# Fitting an antibody to a charged patch on a DUF4143 protein

How does an antibody hold a surface where long, positively charged side chains stand beside an exposed leucine and small, partly polar loop residues? Burying nonpolar atoms is favorable, but polar groups that lose their water need new partners. This site lies on a DUF4143 domain-containing protein from Cyanobacteria bacterium K_Offshore_surface_m2_239. All structures and binding outcomes here are computed from models of the complex, not measured.

Target sequence, possibly one domain of the protein: MDVVIEAGGKLLPIAIKASASPRLADCAHLRTFRADYGSQARASLLLHIGTTMEWLTADVLAVPWWRVL

Starting antibody Fv: VH: QVQLQQSGPELVKPGASVKMSCKASGYTITDYVTGWVKQRTGQGLEWIGEIDAESGVTYYNEKFKDKATLTADKSSNTAYMQLSSLTSEDSAVYFCARIDVEYGDNLAYWGQGTTVTVSS VL: DIELTQSPASLSASVGETVTITCRASGNIDDELAWYQQKQGKSPQLLVYKASNLADGVPSRFSGSGSGTQYSLKINSLQPEDFGSYYCQHLDESNTMTFGGGTKLEIK

Backbone model:
Amino acid sequence: MDVVIEAGGKLLPIAIKASASPRLADCAHLRTFRADYGSQARASLLLHIGTTMEWLTADVLAVPWWRVL
Amino acid sequence: QVQLQQSGPELVKPGASVKMSCKASGYTITDYVTGWVKQRTGQGLEWIGEIDAESGVTYYNEKFKDKATLTADKSSNTAYMQLSSLTSEDSAVYFCARIDVEYGDNLAYWGQGTTVTVSS
Amino acid sequence: DIELTQSPASLSASVGETVTITCRASGNIDDELAWYQQKQGKSPQLLVYKASNLADGVPSRFSGSGSGTQYSLKINSLQPEDFGSYYCQHLDESNTMTFGGGTKLEIK
């Protein structure tokens, strides 16, 4: 987990991966981080260098990094 | 201490199904992805697929998508693999392993293997 | 779909020798390569990840190197416990792990 954005008492953990392929292990890692924050952090972003934008699990959205710059 | 304890050996008939287990201890199975690997006697390693126990999401090697079914039970801290429509080609040792981000998404901890023998 | 070719398929060596096992990828894998050791009748054990990083507890006589499509595992001062099979492995961008065919290291 590389960055956490805070707004209105909510947290958005963001992981940045130098790979084109988002992995389930990254989702599990982000979920472990969010567990400490309960309802304040219900979802995470996984930024990657590939092209897909999709939910890998119900709570982790994979996004190409250039789409958030 | 991280351990993956797999179920005992299975002797099964062609055409049947078998379900084997992989019980995690020393960690919570929903914190890591569990992978599965096949090894036929005297041969190399083949990737079968992986499962995230919390979400139930799976990825399969295309060769095994119609052969293997991966599931997990969070309450028993156990992952499962079922093999269907067994043939002699399915006789092998099957390993479960934990995928670790700390080790570059590689298989850092392995179970001891479950031997499946398909006899005609 | 990346294929991994290990060489040699088998190797005989004496205790104290230095050996090198190679793994060639069919395309650039950008250091996404791991090495495993498997002793007869046992589970594989992770030795090296990301081409050159030793996993915890692996003796420093093991080293991984390479880039692009060519990778090597070197074992300096071979010990009796080092005999067994060695596999390289790549996790490709389709989330599929591919293993090399293996190298069996036997005592001479």
């Amino acid at each position: 987990m590389d960055v956490v954005i805070e707004a209105g008492g909510k947290l958005l953990p963001i992981a940045i991966k130098a790979s084109a392929s988002p992995r389930l292990a990254d989702c599990a890692h982000l979920r472990t981080f969010r567990a400490d924050y309960g309802s304040q952090a219900r979802a995470s972003l996984l930024l990657h260098i590939g092209t897909t934008m999709e939910w890998l699990t119900a709570d982790v959205l994979a996004v190409p990094w250039w789409r958030v710059l | 201490q991280v351990q993956l304890q797999q179920s005992g050996p299975e002797l099964v008939k062609p055409g049947a199904s078998v379900k084997m287990s992989c019980k995690a201890s020393g960690y919570t199975i929903t914190d890591y992805v569990t992978g599965w690997v096949k090894q036929r006697t005297g041969q190399g390693l083949e990737w079968i697929g992986e499962i995230d126990a919390e979400s139930g999401v799976t990825y399969y090697n295309e060769k095994f998508k119609d052969k293997a079914t991966l599931t997990a039970d969070k309450s028993s801290n156990t992952a499962y693999m079922q093999l269907s429509s067994l043939t002699s080609e399915d006789s092998a040792v099957y390993f479960c392993a934990r995928i670790d981000v700390e080790y570059g998404d590689n298989l850092a901890y392995w179970g001891q293997g479950t031997t499946v023998t398909v006899s005609s | 779909d990346i294929e991994l070719t290990q060489s040699p398929a088998s190797l005989s060596a004496s205790v104290g020798e230095t050996v090198t096992i190679t793994c060639r990828a069919s395309g650039n894998i950008d250091d996404e390569l791991a090495w495993y050791q498997q002793k007869q009748g046992k589970s594989p054990q992770l030795l090296v990840y990301k081409a050159s990083n030793l996993a915890d507890g692996v003796p420093s006589r093991f080293s991984g190197s390479g880039s692009g499509t060519q990778y090597s595992l070197k074992i300096n001062s071979l010990q009796p416990e080092d005999f067994g099979s060695y596999y390289c492995q790549h996790l490709d961008e389709s989330n599929t792990m591919t293993f090399g065919g293996g190298t069996k290291l036997e005592i001479k």

HC and LC mark the antibody's heavy and light chains, each numbered sequentially. Every candidate is made from and compared with the parent sequence, the best design so far.

Initially, HC V33, E50, D52, V57 and Y59 surround target L24. HC D52 forms a salt bridge with target R31, and HC D105 with target K17 and R23. CDR-L3 follows target A20 to R23.

## Candidate 1: HC G104D, LC L91N, LC T96S

What follows from adding an acid to CDR-H3 while altering CDR-L3?

Prediction: Modeled affinity is about the same, so the parent sequence stays. HC D104 finds no lasting partner. LC N91 still lies against target R23, but its backbone hydrogen bond shifts from there to target S21, while LC S96 gains one to R23. These rearrangements seem to balance.

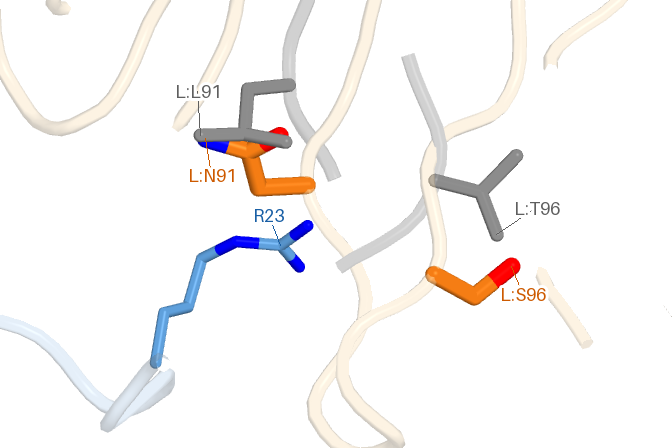
LC L91N and T96S near target R23, with old side chains gray, new ones orange and target residues blue. Each close-up shows one of several predicted models, with close polar atoms joined by dashes; some don't hold up in repeat predictions, and the text doesn't count them.

## Candidate 2: LC E32D, LC T96S

What does trimming a carbon from each of these side chains do?

Prediction: Binding is expected to change little, and neither edit is kept. LC 32, in CDR-L1, has no stable contact either way. The LC S96 and D92 backbones gain hydrogen bonds to target R23, without evident benefit.

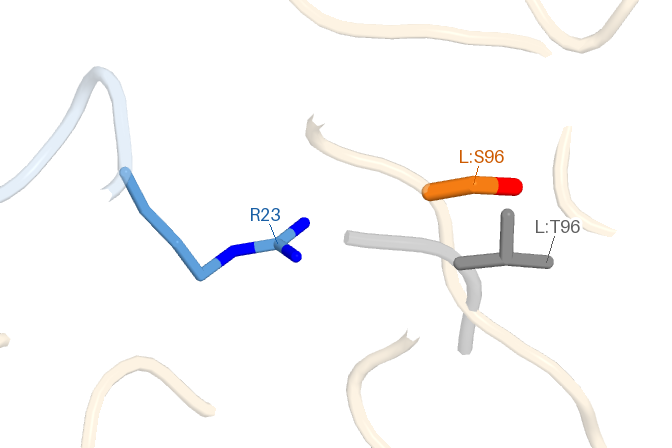
LC T96S beside target R23.

## Candidate 3: HC S55T, LC K50L

How do an extra methyl in CDR-H2 and one less charge in CDR-L2 fare?

Prediction: This is expected to be a stronger binder and becomes the parent sequence. HC 55 leaves target T57 and grazes target R31. LC L50 brushes target A18 and S19, which lysine did not, and LC E32 now hydrogen-bonds to S19. Removing a positive charge facing a basic site may help, though neither edit is tested alone.

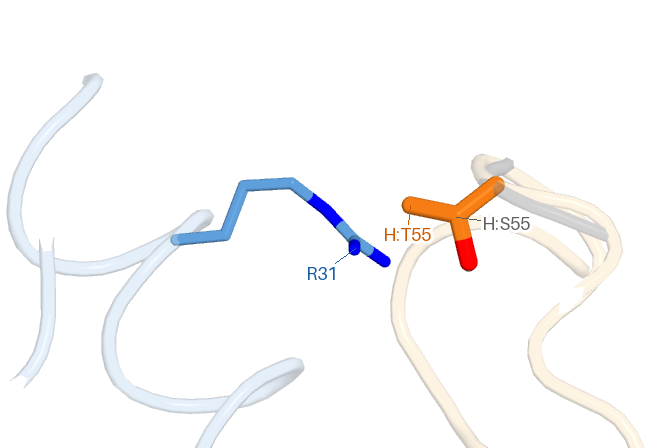
HC S55T near target R31, with the old binder laid onto the new pose.

## Candidate 4: LC D92E, LC M97Y

What happens with larger side chains in CDR-L3?

Prediction: Predicted affinity is lower, and the parent sequence stands. LC 92 keeps its backbone bond to target R23, but LC Y97 loses methionine's faint touch there. Hydrogen bonds from LC N95 to the target L24 backbone and from LC T96 to R23 vanish, suggesting that bulk unsettles the loop.

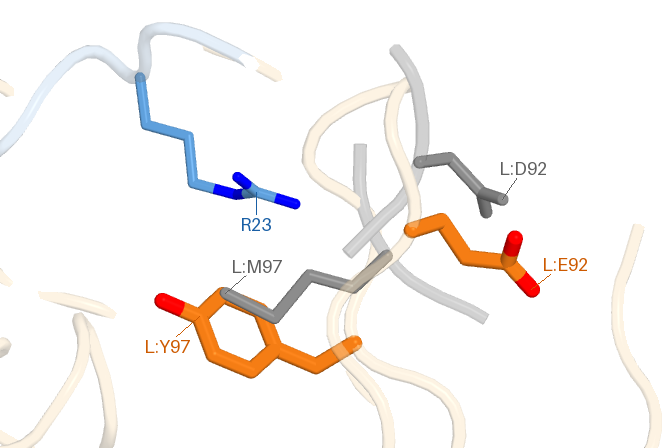
LC D92E and M97Y around target R23.

## Candidate 5: HC D31T, HC D105T, LC N95H

What comes of exchanging CDR-H1 and CDR-H3 acids for threonine and placing histidine in CDR-L3?

Prediction: The model finds this less likely to bind, so it is dropped. HC T105 still touches target R23 but cannot form the salt bridge to target K17, a loss that may outweigh relief from the like charge of target D26. LC H95 trades the target L24 backbone for target P22 and E54. HC 31 remains peripheral.

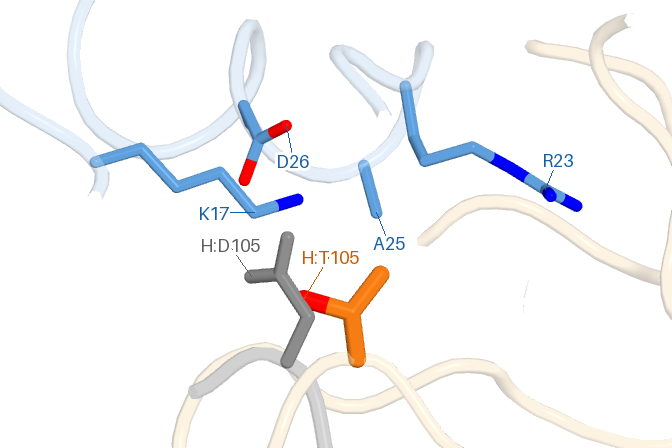
HC D105T among target K17, R23, A25 and D26.

## Candidate 6: HC D31S, LC E32N, LC L50M

How does the complex respond to fewer acids and a more flexible CDR-L2 side chain?

Prediction: The result is a predicted loss, leaving the parent sequence in place. LC N32 gives up glutamate's hydrogen bond and packing at target S19, and LC M50 slips off target A18 and S19. Releasing this loop is a plausible cause. HC S31 skims target A28 and T32 as aspartate did.

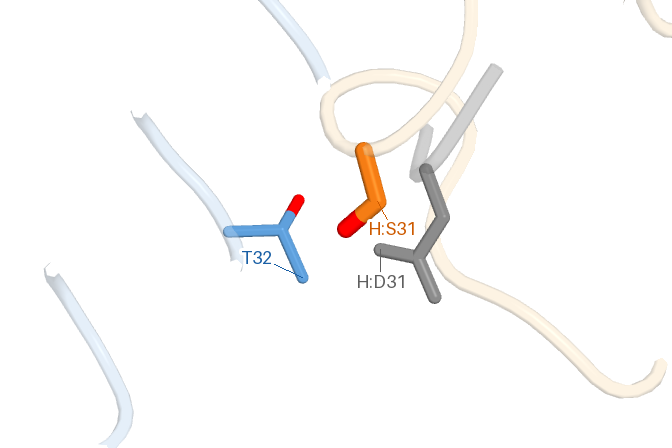
HC D31S near target T32.

## Candidate 7: HC D31N, HC D52Y

What do an amide in CDR-H1 and an aromatic ring in CDR-H2 bring?

Prediction: This is far less likely to bind, by the model, and is discarded. No reliable pose emerges. In the parent sequence, HC D52 sits against target L24 and pairs with target R31. Tyrosine lacks the charge and needs more room, making it a likelier cause than the edit at marginal HC 31.

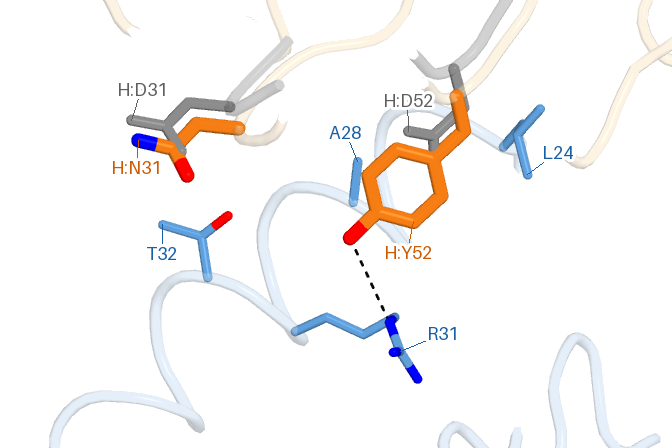
HC D52Y and D31N with target L24, A28, R31 and T32.

## Candidate 8: HC Y59R, LC L91R, LC D92N

What is the effect of making CDR-H2 and CDR-L3 more positive?

Prediction: Predicted affinity falls sharply, and the edits are rejected. The binder has no dependable placement. HC Y59 had covered target L24 and LC L91 had rested on target R23. Arginines would bring charge against a leucine and another arginine, while LC D92N removes an acid nearby. Any of these could contribute.

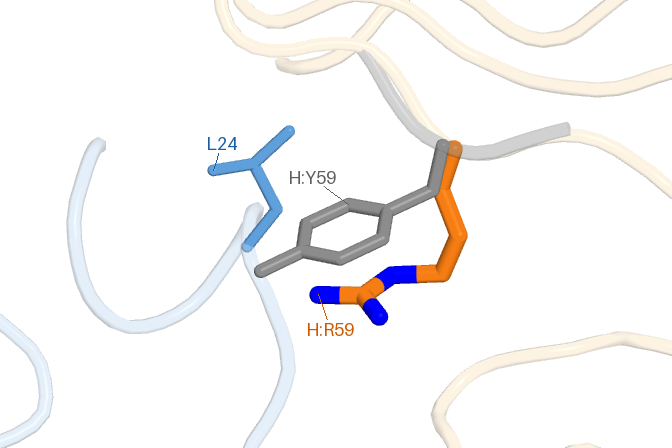
HC Y59R near target L24, with the variant laid onto the earlier design's pose.

## Candidate 9: HC D52E, LC N95A

What about lengthening the CDR-H2 acid and removing a CDR-L3 amide?

Prediction: A much weaker binder is expected, so nothing carries forward. The modeled arrangement is too uncertain to read. Glutamate keeps the charge but may overreach aspartate's place between target L24 and R31. Alanine cannot make the side-chain bond of LC N95 to the L24 backbone. The effects cannot be separated.

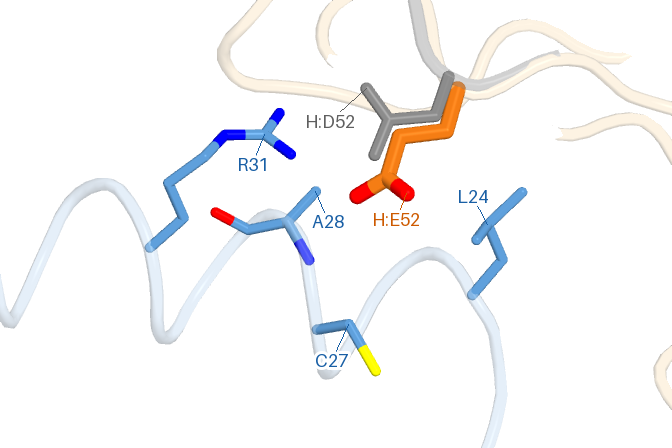
HC D52E with target L24, C27, A28 and R31, the variant laid onto the earlier design's pose.

## Candidate 10: HC V33A, LC D92P

How do a smaller CDR-H1 side chain and a stiffer CDR-L3 perform?

Prediction: Modeled affinity declines, and the parent sequence remains. HC A33 still meets target L24 and A25, with less nonpolar surface to offer. The LC 92 backbone switches from target R23 to S21, and LC N95 releases the L24 backbone. New bonds from LC E93 to target T51 apparently fail to compensate.

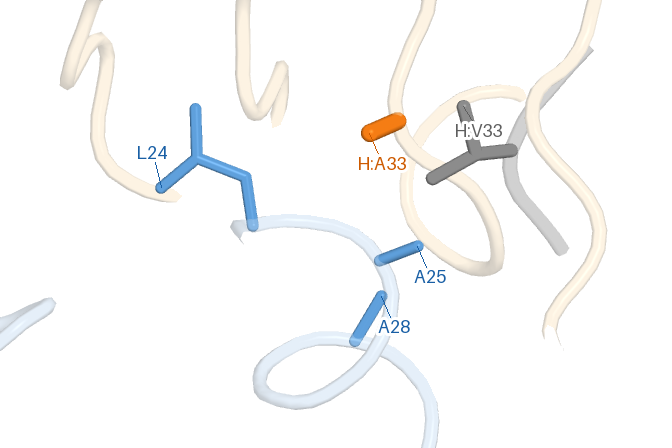
HC V33A beside target L24, A25 and A28.

## Candidate 11: HC V33T, HC D105N, LC E93S

What results from neutral polar residues at these positions?

Prediction: A large predicted loss rules these edits out. The model settles on no trustworthy pose. HC T33 would bring a hydroxyl to nonpolar target L24 and A25, and HC N105 cannot form a salt bridge with target K17. LC E93 had only grazed target S21, though its charge may matter.

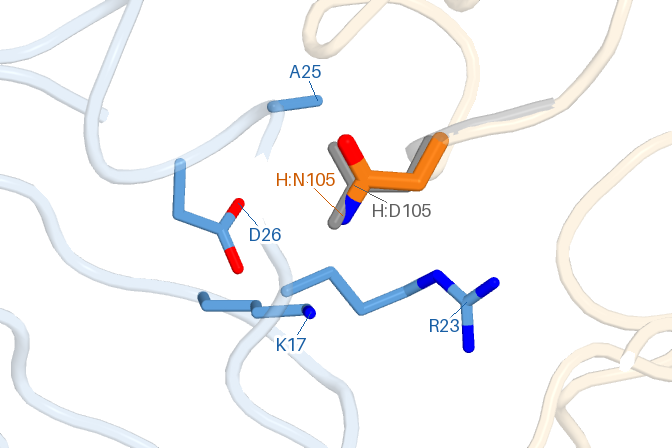
HC D105N with target K17, R23, A25 and D26, the variant laid onto the earlier design's pose.

## Candidate 12: LC E32D, LC T96S

How do the edits of candidate 2 behave in the current parent sequence?

Prediction: Predicted affinity is higher, making this the new parent sequence. LC D32 lies against target S19 without glutamate's hydrogen bond. LC S96 retains the backbone bond to target R23, and the LC N95 backbone gains one. The differing result suggests that this pair depends on the candidate 3 edits, which brought LC 32 into contact.

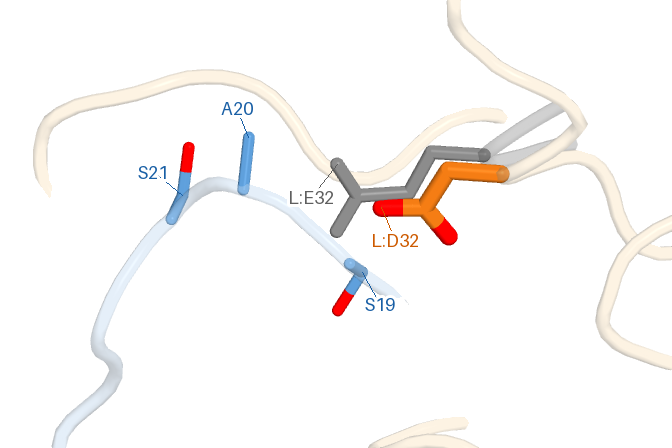
LC E32D beside target S19, A20 and S21.

## Candidate 13: LC L50I, LC L91M

What changes when these leucines become other hydrophobic residues?

Prediction: A weaker binder is expected, and both leucines stay. LC I50 brushes target A18 but no longer S19, while LC M91 rests on target R23 as leucine did. Such small differences do not clearly explain the result.

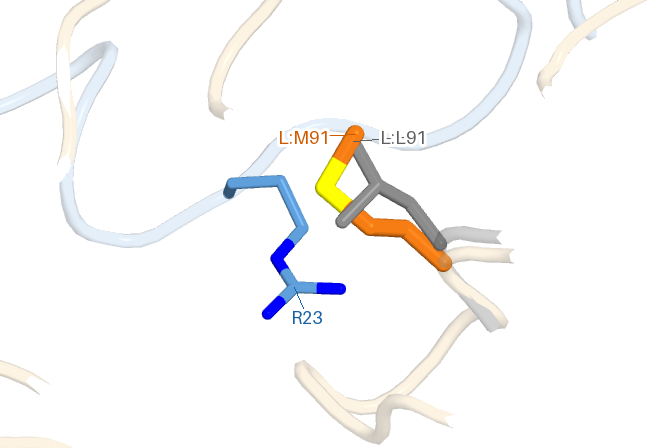
LC L91M against target R23.

## Candidate 14: LC D32E, LC S96G

What follows from restoring glutamate in CDR-L1 and placing glycine in CDR-L3?

Prediction: By the model, binding is less likely, so the parent sequence holds. LC E32 adds hydrogen bonds to target S19 and the target A20 backbone, and LC G96 keeps the backbone bond to target R23. The contacts do not explain the loss, although both residues are more flexible and may cost more to order.

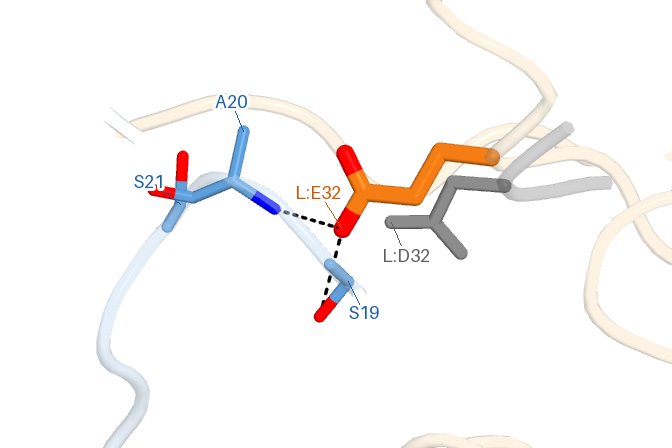
LC D32E beside target S19, A20 and S21.

## Candidate 15: HC D31T, LC M97Y

How do these previously tried edits behave together?

Prediction: Predicted affinity is much lower, and neither is retained. HC T31 only skims target T32, where aspartate now nestles, and LC Y97 again misses target R23. HC D52 loses its packing on target L24 and HC I99 on target A25. This suggests a wider shift, which a new salt bridge from HC D105 to R23 does not offset.

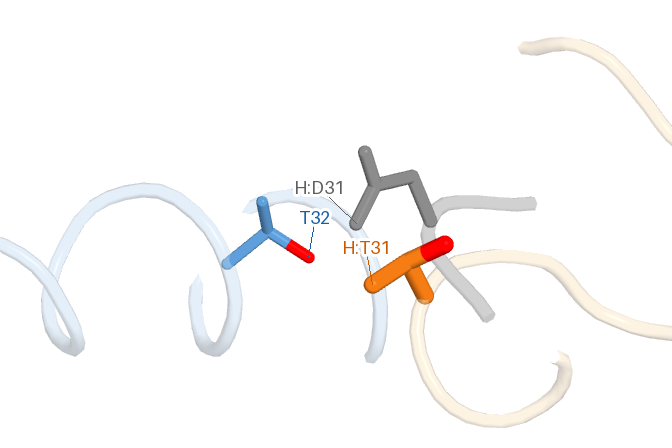
HC D31T near target T32.

## Candidate 16: HC G104D, LC L33T, LC L91N

What do two edits from candidate 1 do alongside a threonine in CDR-L1?

Prediction: The outcome is a predicted gain, and all three edits are kept. HC D104 hydrogen-bonds to target S19, which glycine did not hold. LC N91 lies against target R23 as leucine did, offering a polar group near its charge. LC T33 has no lasting contact, so any effect is probably indirect. Credit cannot be assigned to one edit.

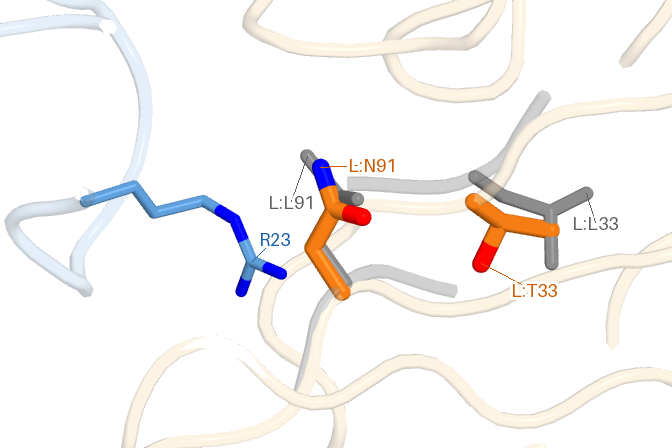
LC L91N and L33T, with target R23.

## The resulting design

Candidate 16 is the best overall, carrying HC S55T and G104D with LC E32D, L33T, K50L, L91N and T96S. Its predicted affinity is far higher than that of the starting antibody, though the modeled interface is only moderately certain.

Final sequence: VH: QVQLQQSGPELVKPGASVKMSCKASGYTITDYVTGWVKQRTGQGLEWIGEIDAETGVTYYNEKFKDKATLTADKSSNTAYMQLSSLTSEDSAVYFCARIDVEYDDNLAYWGQGTTVTVSS VL: DIELTQSPASLSASVGETVTITCRASGNIDDDTAWYQQKQGKSPQLLVYLASNLADGVPSRFSGSGSGTQYSLKINSLQPEDFGSYYCQHNDESNSMTFGGGTKLEIK

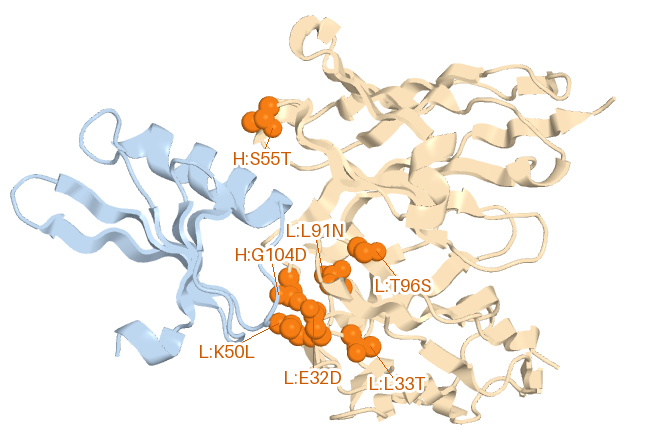
The final complex, with the target pale blue, the binder pale orange and side chains that differ from the start as orange spheres.

## What this target asks of a binder

The predictions favor nonpolar cover for target L24 and A25, supplied by HC V33, V57, Y59, I99 and V101. They favor aspartates facing the basic residues: HC D52 at target R31 and HC D105 at target K17. Target R23 is best met by a CDR-L3 with backbone hydrogen bonds from LC D92, N95 and S96, with LC N91 alongside and the N95 side chain reaching the L24 backbone. At target A18 and S19, the preferred combination is LC L50, LC D32 and HC D104.

The models argue against enlarging HC D52, neutralizing HC D31 or D105, shrinking HC V33 or making it polar, adding arginines opposite target R23 and L24, and placing tyrosine or proline at the tested CDR-L3 positions. Because the edits come in groups, these preferences are inferences. Extra hydrogen bonds alone do not ensure a predicted gain, and edits that are neutral in one parent sequence can help in another.